# Substitutions in a nanobody designed against FlgN

The target is the flagellar biosynthesis protein FlgN from Saccharibacillus, or possibly one domain of it. The site is a helical surface where glutamates lie among aliphatic and basic side chains. All structures and effects on binding described here are computed and have not been tested by experiment.

Target sequence: MSLKQLVGQLEQLNLSHIEMIEIAETKKEAVIKNDIDTFIATMNRESKLLKRIQGEDDLRAELAYAFMQERGIKSRLKLTIAEISRLVFDPDEKRELLDVHARLSETLHRLKAINETNKQLIEQALSFIDLSMELMAHRPDQEVTYQHPGAKSYGYGQSGMFNRRG

Starting nanobody: QVQLVESGGGLVQAEGSLRLSCLVSGDIFSRSILGWYRQAPGKQREFVARIYVDGDTDYADSVRGRFTISKDNSKKTLYLQMGSLQPEDTAVYYCRLRSAYDYWGQGTQVTVSS

Predicted structure:
Amino acid sequence: MSLKQLVGQLEQLNLSHIEMIEIAETKKEAVIKNDIDTFIATMNRESKLLKRIQGEDDLRAELAYAFMQERGIKSRLKLTIAEISRLVFDPDEKRELLDVHARLSETLHRLKAINETNKQLIEQALSFIDLSMELMAHRPDQEVTYQHPGAKSYGYGQSGMFNRRG
Amino acid sequence: QVQLVESGGGLVQAEGSLRLSCLVSGDIFSRSILGWYRQAPGKQREFVARIYVDGDTDYADSVRGRFTISKDNSKKTLYLQMGSLQPEDTAVYYCRLRSAYDYWGQGTQVTVSS
Repeated sequence: MSLKQLVGQLEQLNLSHIEMIEIAETKKEAVIKNDIDTFIATMNRESKLLKRIQGEDDLRAELAYAFMQERGIKSRLKLTIAEISRLVFDPDEKRELLDVHARLSETLHRLKAINETNKQLIEQALSFIDLSMELMAHRPDQEVTYQHPGAKSYGYGQSGMFNRRG
Repeated sequence: QVQLVESGGGLVQAEGSLRLSCLVSGDIFSRSILGWYRQAPGKQREFVARIYVDGDTDYADSVRGRFTISKDNSKKTLYLQMGSLQPEDTAVYYCRLRSAYDYWGQGTQVTVSS
């Protein structure tokens, strides 16, 4: 059944985002310790994992569409998991779908919080370098942060790392 | 229920070698991040090595080049090959599995004599 496959794919997305959390925590430590080699390694690992997550999310969308077609819904509308759950009538299956969705949502919130912390730490490091270079009359730049492909509430511009904060 | 059991610790002379093993019960081994941590007497637990789901690895600076982390998904076993051991490597070594939850082993003692 497409529902069981959809639930399994949401579990896989959750595990992949937990892996992204580990990378983000490692990046945080590297910034604090000024460990450039580890920082570069985490950025490379992050880029590779993002590509894998994109493929996993594409499959999730296909499985959601297949489930809706089984229920006679022919629209290409992208429904949220909460909206899809209203098409699930078996209470145990509905609970399973909503449970994995809740776990994934919590994981994404944790990842967003860590990425925001990392952005602030990197911005502080760049601001200190910028202040030091201002005393010597020079300006450096650089930073990368992961955001989930479907995340909508991430409000910074291209990279807040290049904006002075204070 | 996921359980982690370390083995392979013991007493070894400086410059010697040991291999630690961590046997994991549970289906999540191949989809989890695995690692080794250690705690010396009077110190906080510290990171030693980590292996990601795809096989990429991280090492603490103090062990890079001397230790090698690896895994065997079919045996659900995590390894730490420790070479060029020094007295400062003396610690209890803990296996870690990270998935939706963190799982830790009970630890295995490694003692390096001079």

Residues are numbered sequentially along each chain, not by an antibody scheme. Each variant is built on, and compared with, the reference, meaning the best design so far.

## Arginine 98 to leucine and alanine 100 to phenylalanine

This CDR3 variant is predicted to be a far worse binder than the starting design. In the reference, Arg98 rests on the target's Ile18 and forms salt bridges with Glu22 and Glu25, while Ala100 grazes Leu15 and Ile18. The variant has no reliable placement, perhaps through lost charge pairing, crowding by phenylalanine, or both. Neither substitution is kept.

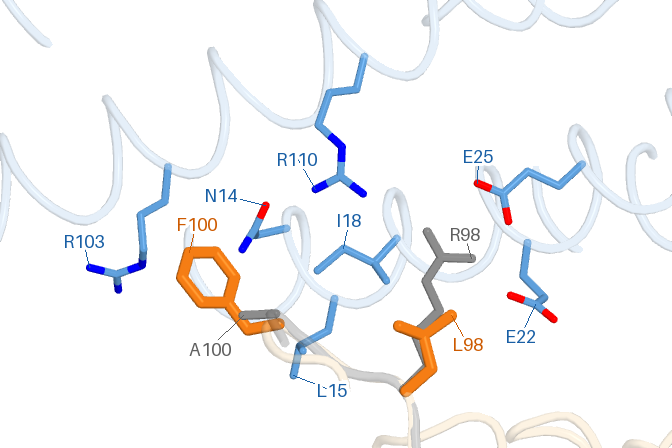
Leu98 and Phe100 overlaid on the earlier pose near target Leu15, Ile18, Glu22 and Glu25, with old side chains gray, new ones orange and target residues blue. Only one of the repeated predictions is pictured each time, with dashes for its possible hydrogen bonds; the text goes by what most predictions agree on, which may be fewer bonds.

## Tyrosine 52 to tryptophan

In the model, this CDR2 substitution renders the binder much stickier toward the target. Both rings lie against the target's Glu22, Ile23 and Arg45, so the contacts alone do not explain the gain. The larger indole may cover the same surface more fully. This variant becomes the reference.

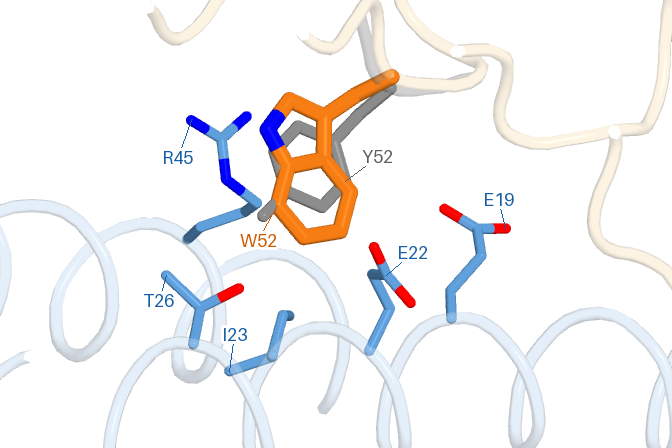
Tyrosine 52 to tryptophan, beside target Glu22, Ile23 and Arg45.

## Arginine 98 to threonine and aspartate 102 to isoleucine

Together these CDR3 substitutions boost predicted affinity. Thr98 gives up arginine's salt bridges and its closeness to the like-charged target Arg110, instead packing against Ile21 and Glu22 and hydrogen bonding to the latter. Ile102 rests on the target's Glu25, whereas aspartate had no steady partner.

The pose also shifts. The binder's Ile33 reaches Ile18, Trp52 reaches Glu19, and the Ala100 backbone hydrogen bonds to Arg110, while Val53 leaves Glu19 and Asp58 loses its salt bridge to Arg45. Relief of charge repulsion may help, but neither substitution can be credited alone. Both are carried forward.

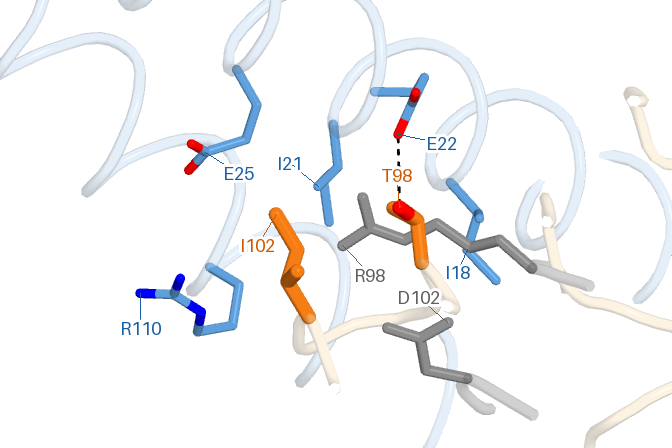
Thr98 and Ile102 with target Ile21, Glu22, Glu25 and Arg110.

## Threonine 98 to methionine and tyrosine 101 to phenylalanine

With this CDR3 pair, computed binding worsens sharply. Methionine cannot reproduce the hydrogen bond from Thr98 to the target's Glu22. Tyr101 lies against the target's Glu106 and Arg110 and hydrogen bonds to Glu106, presumably through the hydroxyl that phenylalanine lacks. Either loss could explain why no dependable complex emerges, and the reference stands.

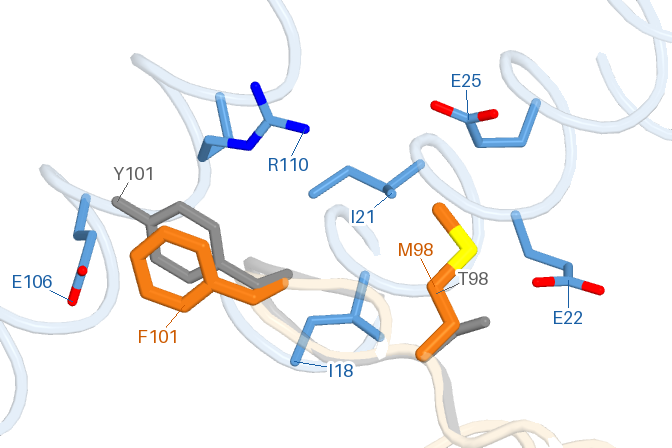
Met98 and Phe101 overlaid on the earlier pose near target Glu22, Glu106 and Arg110.

## Arginine 96 to leucine and serine 99 to glycine

This variant looks like a much weaker binder in the prediction and is set aside. Arg96, in CDR3, forms salt bridges with the target's Glu22 and Glu29, while Ser99 only brushes Ile18 and Ile21. Leucine removes the charge and glycine may loosen the loop, either of which could leave the pose unresolved, as it is here.

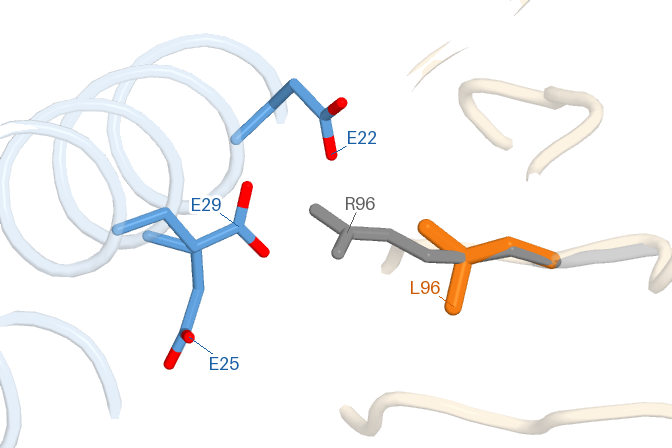
Leu96 overlaid on the earlier pose near target Glu22, Glu25 and Glu29.

## Isoleucine 33 to asparagine and arginine 96 to phenylalanine

These substitutions are expected to make the binder far less sticky, and neither is retained. Ile33, in CDR1, sits against the target's Ile18, Glu19 and Glu22. Asparagine puts a polar amide into that packing, while phenylalanine removes the salt bridges of Arg96. The model finds no convincing arrangement, and the two effects cannot be separated here.

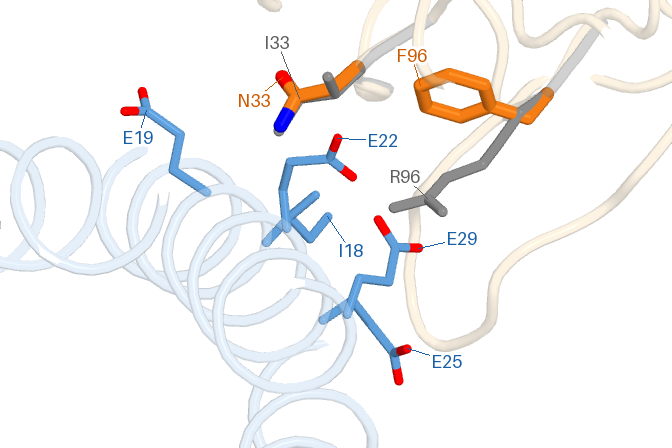
Asn33 and Phe96 overlaid on the earlier pose near target Ile18, Glu19, Glu22 and Glu29.

## Arginine 50 to serine

This CDR2 substitution severely compromises predicted affinity. Arg50 both packs against the target's Glu22 and forms a salt bridge with it. Serine is short and neutral, so it probably does neither, and the binder no longer docks with any certainty. Arginine stays.

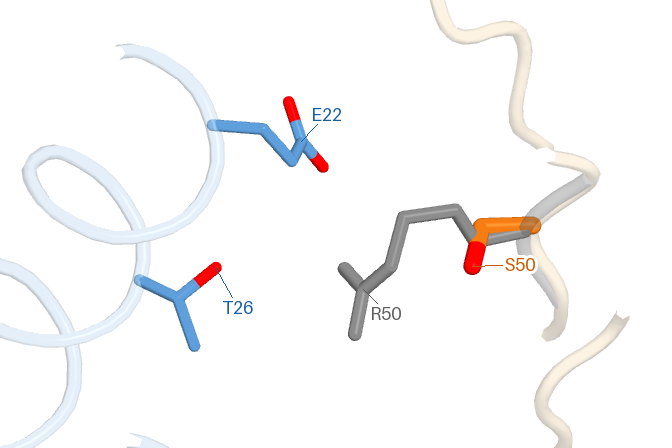
Ser50 overlaid on the earlier pose near target Glu22 and Thr26.

## Tryptophan 52 to tyrosine

When tyrosine returns to this position, modeled binding worsens. Trp52 lies against the target's Glu19, Glu22 and Arg45, whereas tyrosine packs only on Glu19 and hydrogen bonds to Arg45. The binder's Asp56 loses its salt bridge to Arg45, Arg50 comes near that same positive charge, and framework Gln44 meets the target's Lys33. Broad coverage appears to be worth more than the new hydrogen bond, and tryptophan is retained.

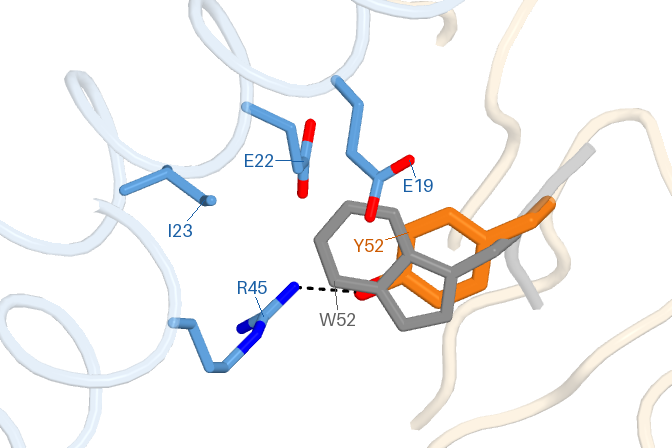
Tryptophan 52 to tyrosine, beside target Glu19, Glu22 and Arg45.

## Arginine 96 to phenylalanine

The phenylalanine variant is predicted to bind far worse than the reference and is dropped. An aromatic ring cannot replace salt bridges to the target's Glu22 and Glu29, and no credible pose remains. This substitution is therefore damaging even without Asn33, which suggests that the position needs its positive charge.

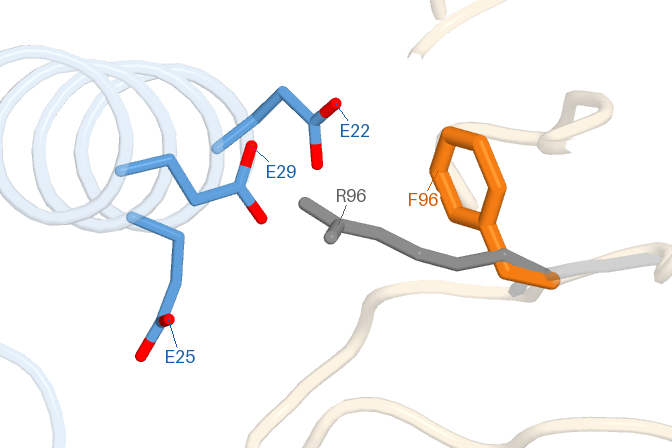
Phe96 overlaid on the earlier pose near target Glu22, Glu25 and Glu29.

## Arginine 50 to valine and serine 99 to asparagine

By computation, this pair leaves the binder much less sticky, with no trustworthy pose. Valine cannot pair with the target's Glu22 as Arg50 does, and asparagine adds bulk where Ser99 lightly meets Ile18 and Ile21. The earlier serine result at position 50 points toward the lost arginine, although asparagine may contribute. The reference is unchanged.

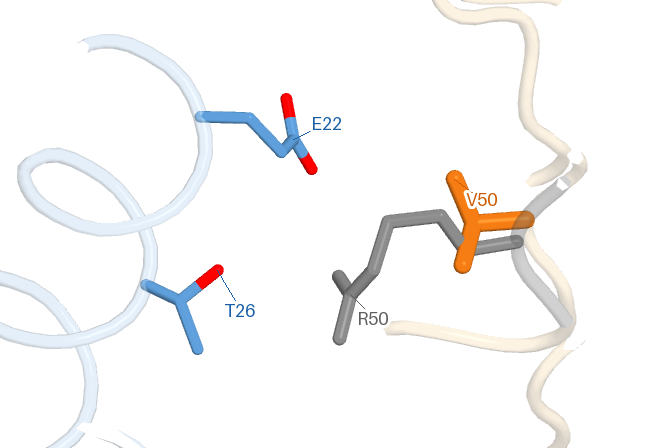
Arginine 50 to valine, with target Glu22 and Thr26.

## Arginine 96 to threonine and serine 99 to tryptophan

These substitutions greatly reduce expected affinity and are discarded. Threonine lacks the reach and charge to engage the target's Glu22 and Glu29, and tryptophan may be too large for the serine's place beside Ile18 and Ile21. The model cannot settle on a complex, as with the other replacements of Arg96.

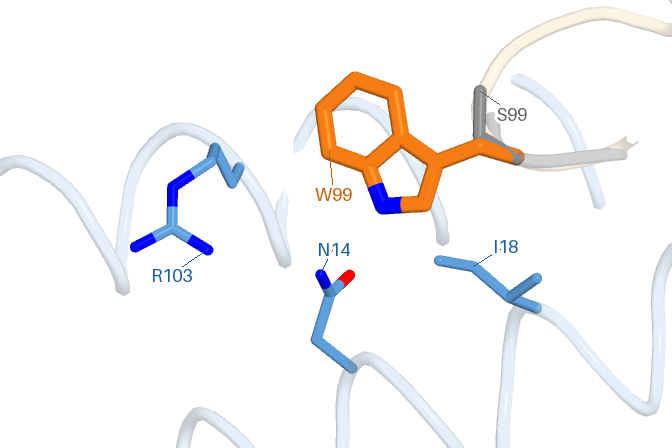
Trp99 overlaid on the earlier pose near target Asn14, Ile18 and Arg103.

## Isoleucine 33 to valine and valine 53 to isoleucine

With this exchange between CDR1 and CDR2, predicted binding improves. Val33 keeps the target's Glu19 and Glu22 but releases Ile18. Val53 had no steady contact, whereas Ile53 packs against Leu15, Ile18 and Glu19, and its backbone hydrogen bonds to Glu19. Shifting a methylene group between the loops may fit this partly aliphatic patch better. Both substitutions enter the reference.

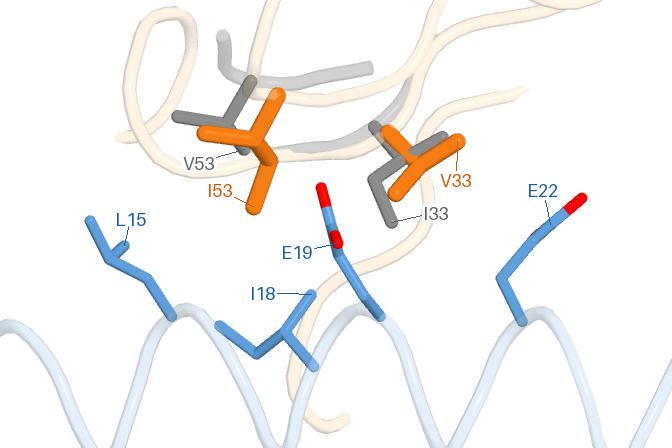
Val33 and Ile53 with target Leu15, Ile18, Glu19 and Glu22.

## Tryptophan 52 to aspartate and arginine 96 to threonine

This variant is modeled as a far poorer binder, without a dependable pose, and is not kept. Trp52 covers the target's Glu19, Glu22, Ile23 and Arg45, and aspartate replaces that surface with a small negative group near glutamates. Thr96 also forfeits the salt bridges to Glu22 and Glu29. Both changes plausibly disfavor an already acidic site.

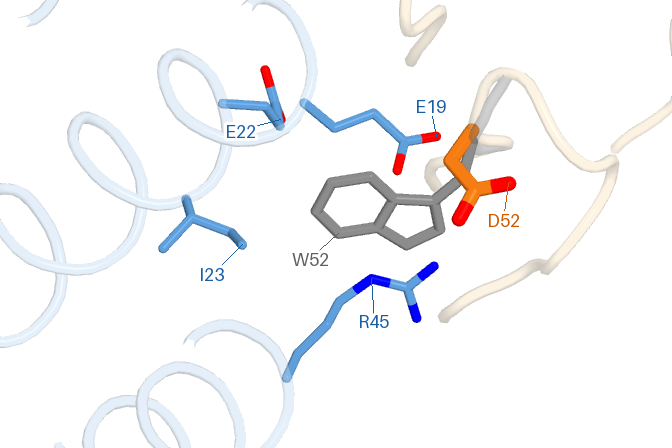
Asp52 overlaid on the earlier pose near target Glu19, Glu22, Ile23 and Arg45.

## Tryptophan 52 to phenylalanine and isoleucine 53 to valine

These CDR2 substitutions render the binder less sticky in the model. Phe52 keeps the target's Glu19 and Arg45 but loses Glu22 and Ile23. Val53 touches only Leu15, and the backbone hydrogen bond disappears. The binder's Val33 also leaves Glu19, as does the like-charged Asp54. Thinner packing apparently outweighs any relief from repulsion, so the reference remains.

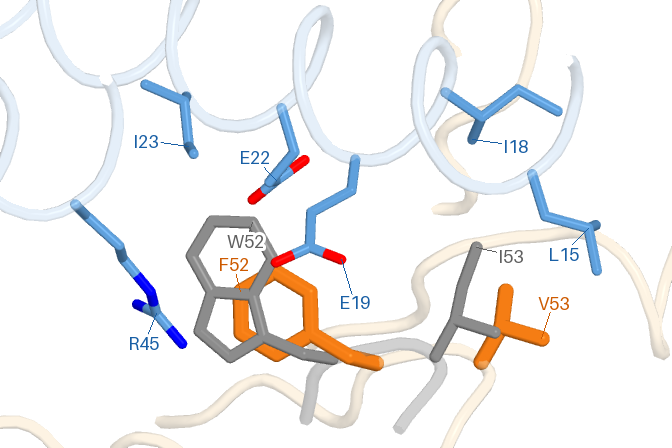
Phe52 and Val53 with target Leu15, Ile18, Glu19, Glu22, Ile23 and Arg45.

## Arginine 50 to valine

On its own, this substitution heavily compromises computed affinity and is not adopted. Arg50 here packs and pairs with the target's Glu22 and hydrogen bonds to Thr26, while the valine variant cannot be placed reliably. Since polar serine and nonpolar valine fare alike, arginine's length and charge are probably what matter.

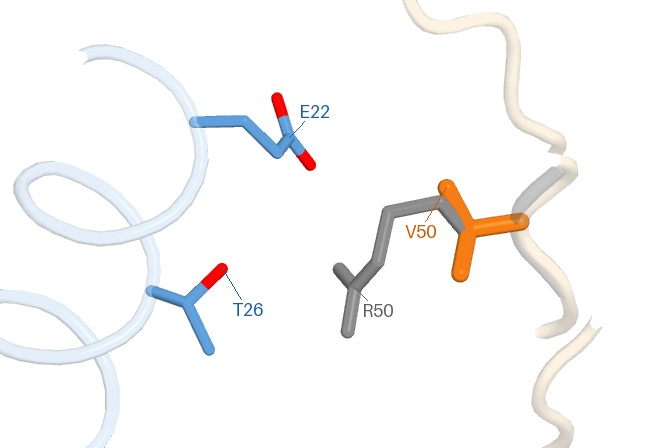
Val50 overlaid on the earlier pose near target Glu22 and Thr26.

## The resulting design and the preferences of the site

The best design differs from the start at Val33, Trp52, Ile53, Thr98 and Ile102. It is predicted to bind far better, with a confidently modeled interface.

Final nanobody: QVQLVESGGGLVQAEGSLRLSCLVSGDIFSRSVLGWYRQAPGKQREFVARIWIDGDTDYADSVRGRFTISKDNSKKTLYLQMGSLQPEDTAVYYCRLTSAYIYWGQGTQVTVSS

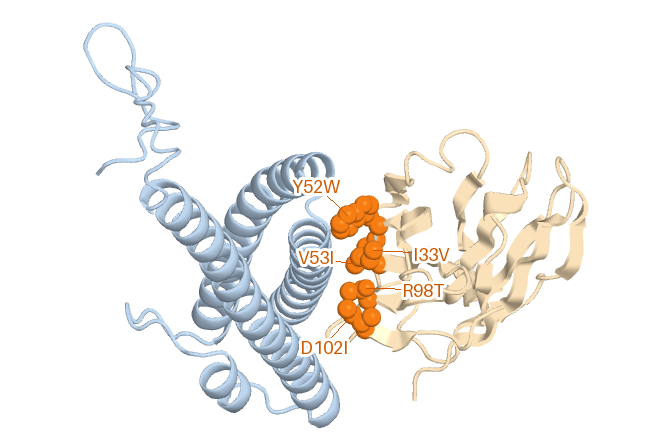
The final complex, with the target pale blue, the binder pale orange and side chains that differ from the start as orange spheres.

The predictions favor long, positive side chains at binder positions 50 and 96, converging on the target's Glu22, with Arg96 also reaching Glu29. At position 52 they favor tryptophan, spanning Glu19, Glu22, Ile23 and Arg45, next to the salt bridge from the binder's Asp56 to Arg45.

Around this core, the favored combinations are branched aliphatic Val33 and Ile53, facing the helix from Leu15 to Glu22, and small, polar Thr98 with nonpolar Ile102, facing Ile21, Glu22 and Glu25. The binder's Tyr101 extends the interface to Glu106 and Arg110. These preferences are less firmly assigned, because the positions were only changed in pairs.

The models argue most clearly against neutralizing Arg50 or Arg96 and against a smaller ring at position 52. Variants with long or bulky nonpolar residues at positions 98 to 100, asparagine at 33, aspartate at 52 or phenylalanine at 101 also fare poorly, though always alongside another substitution.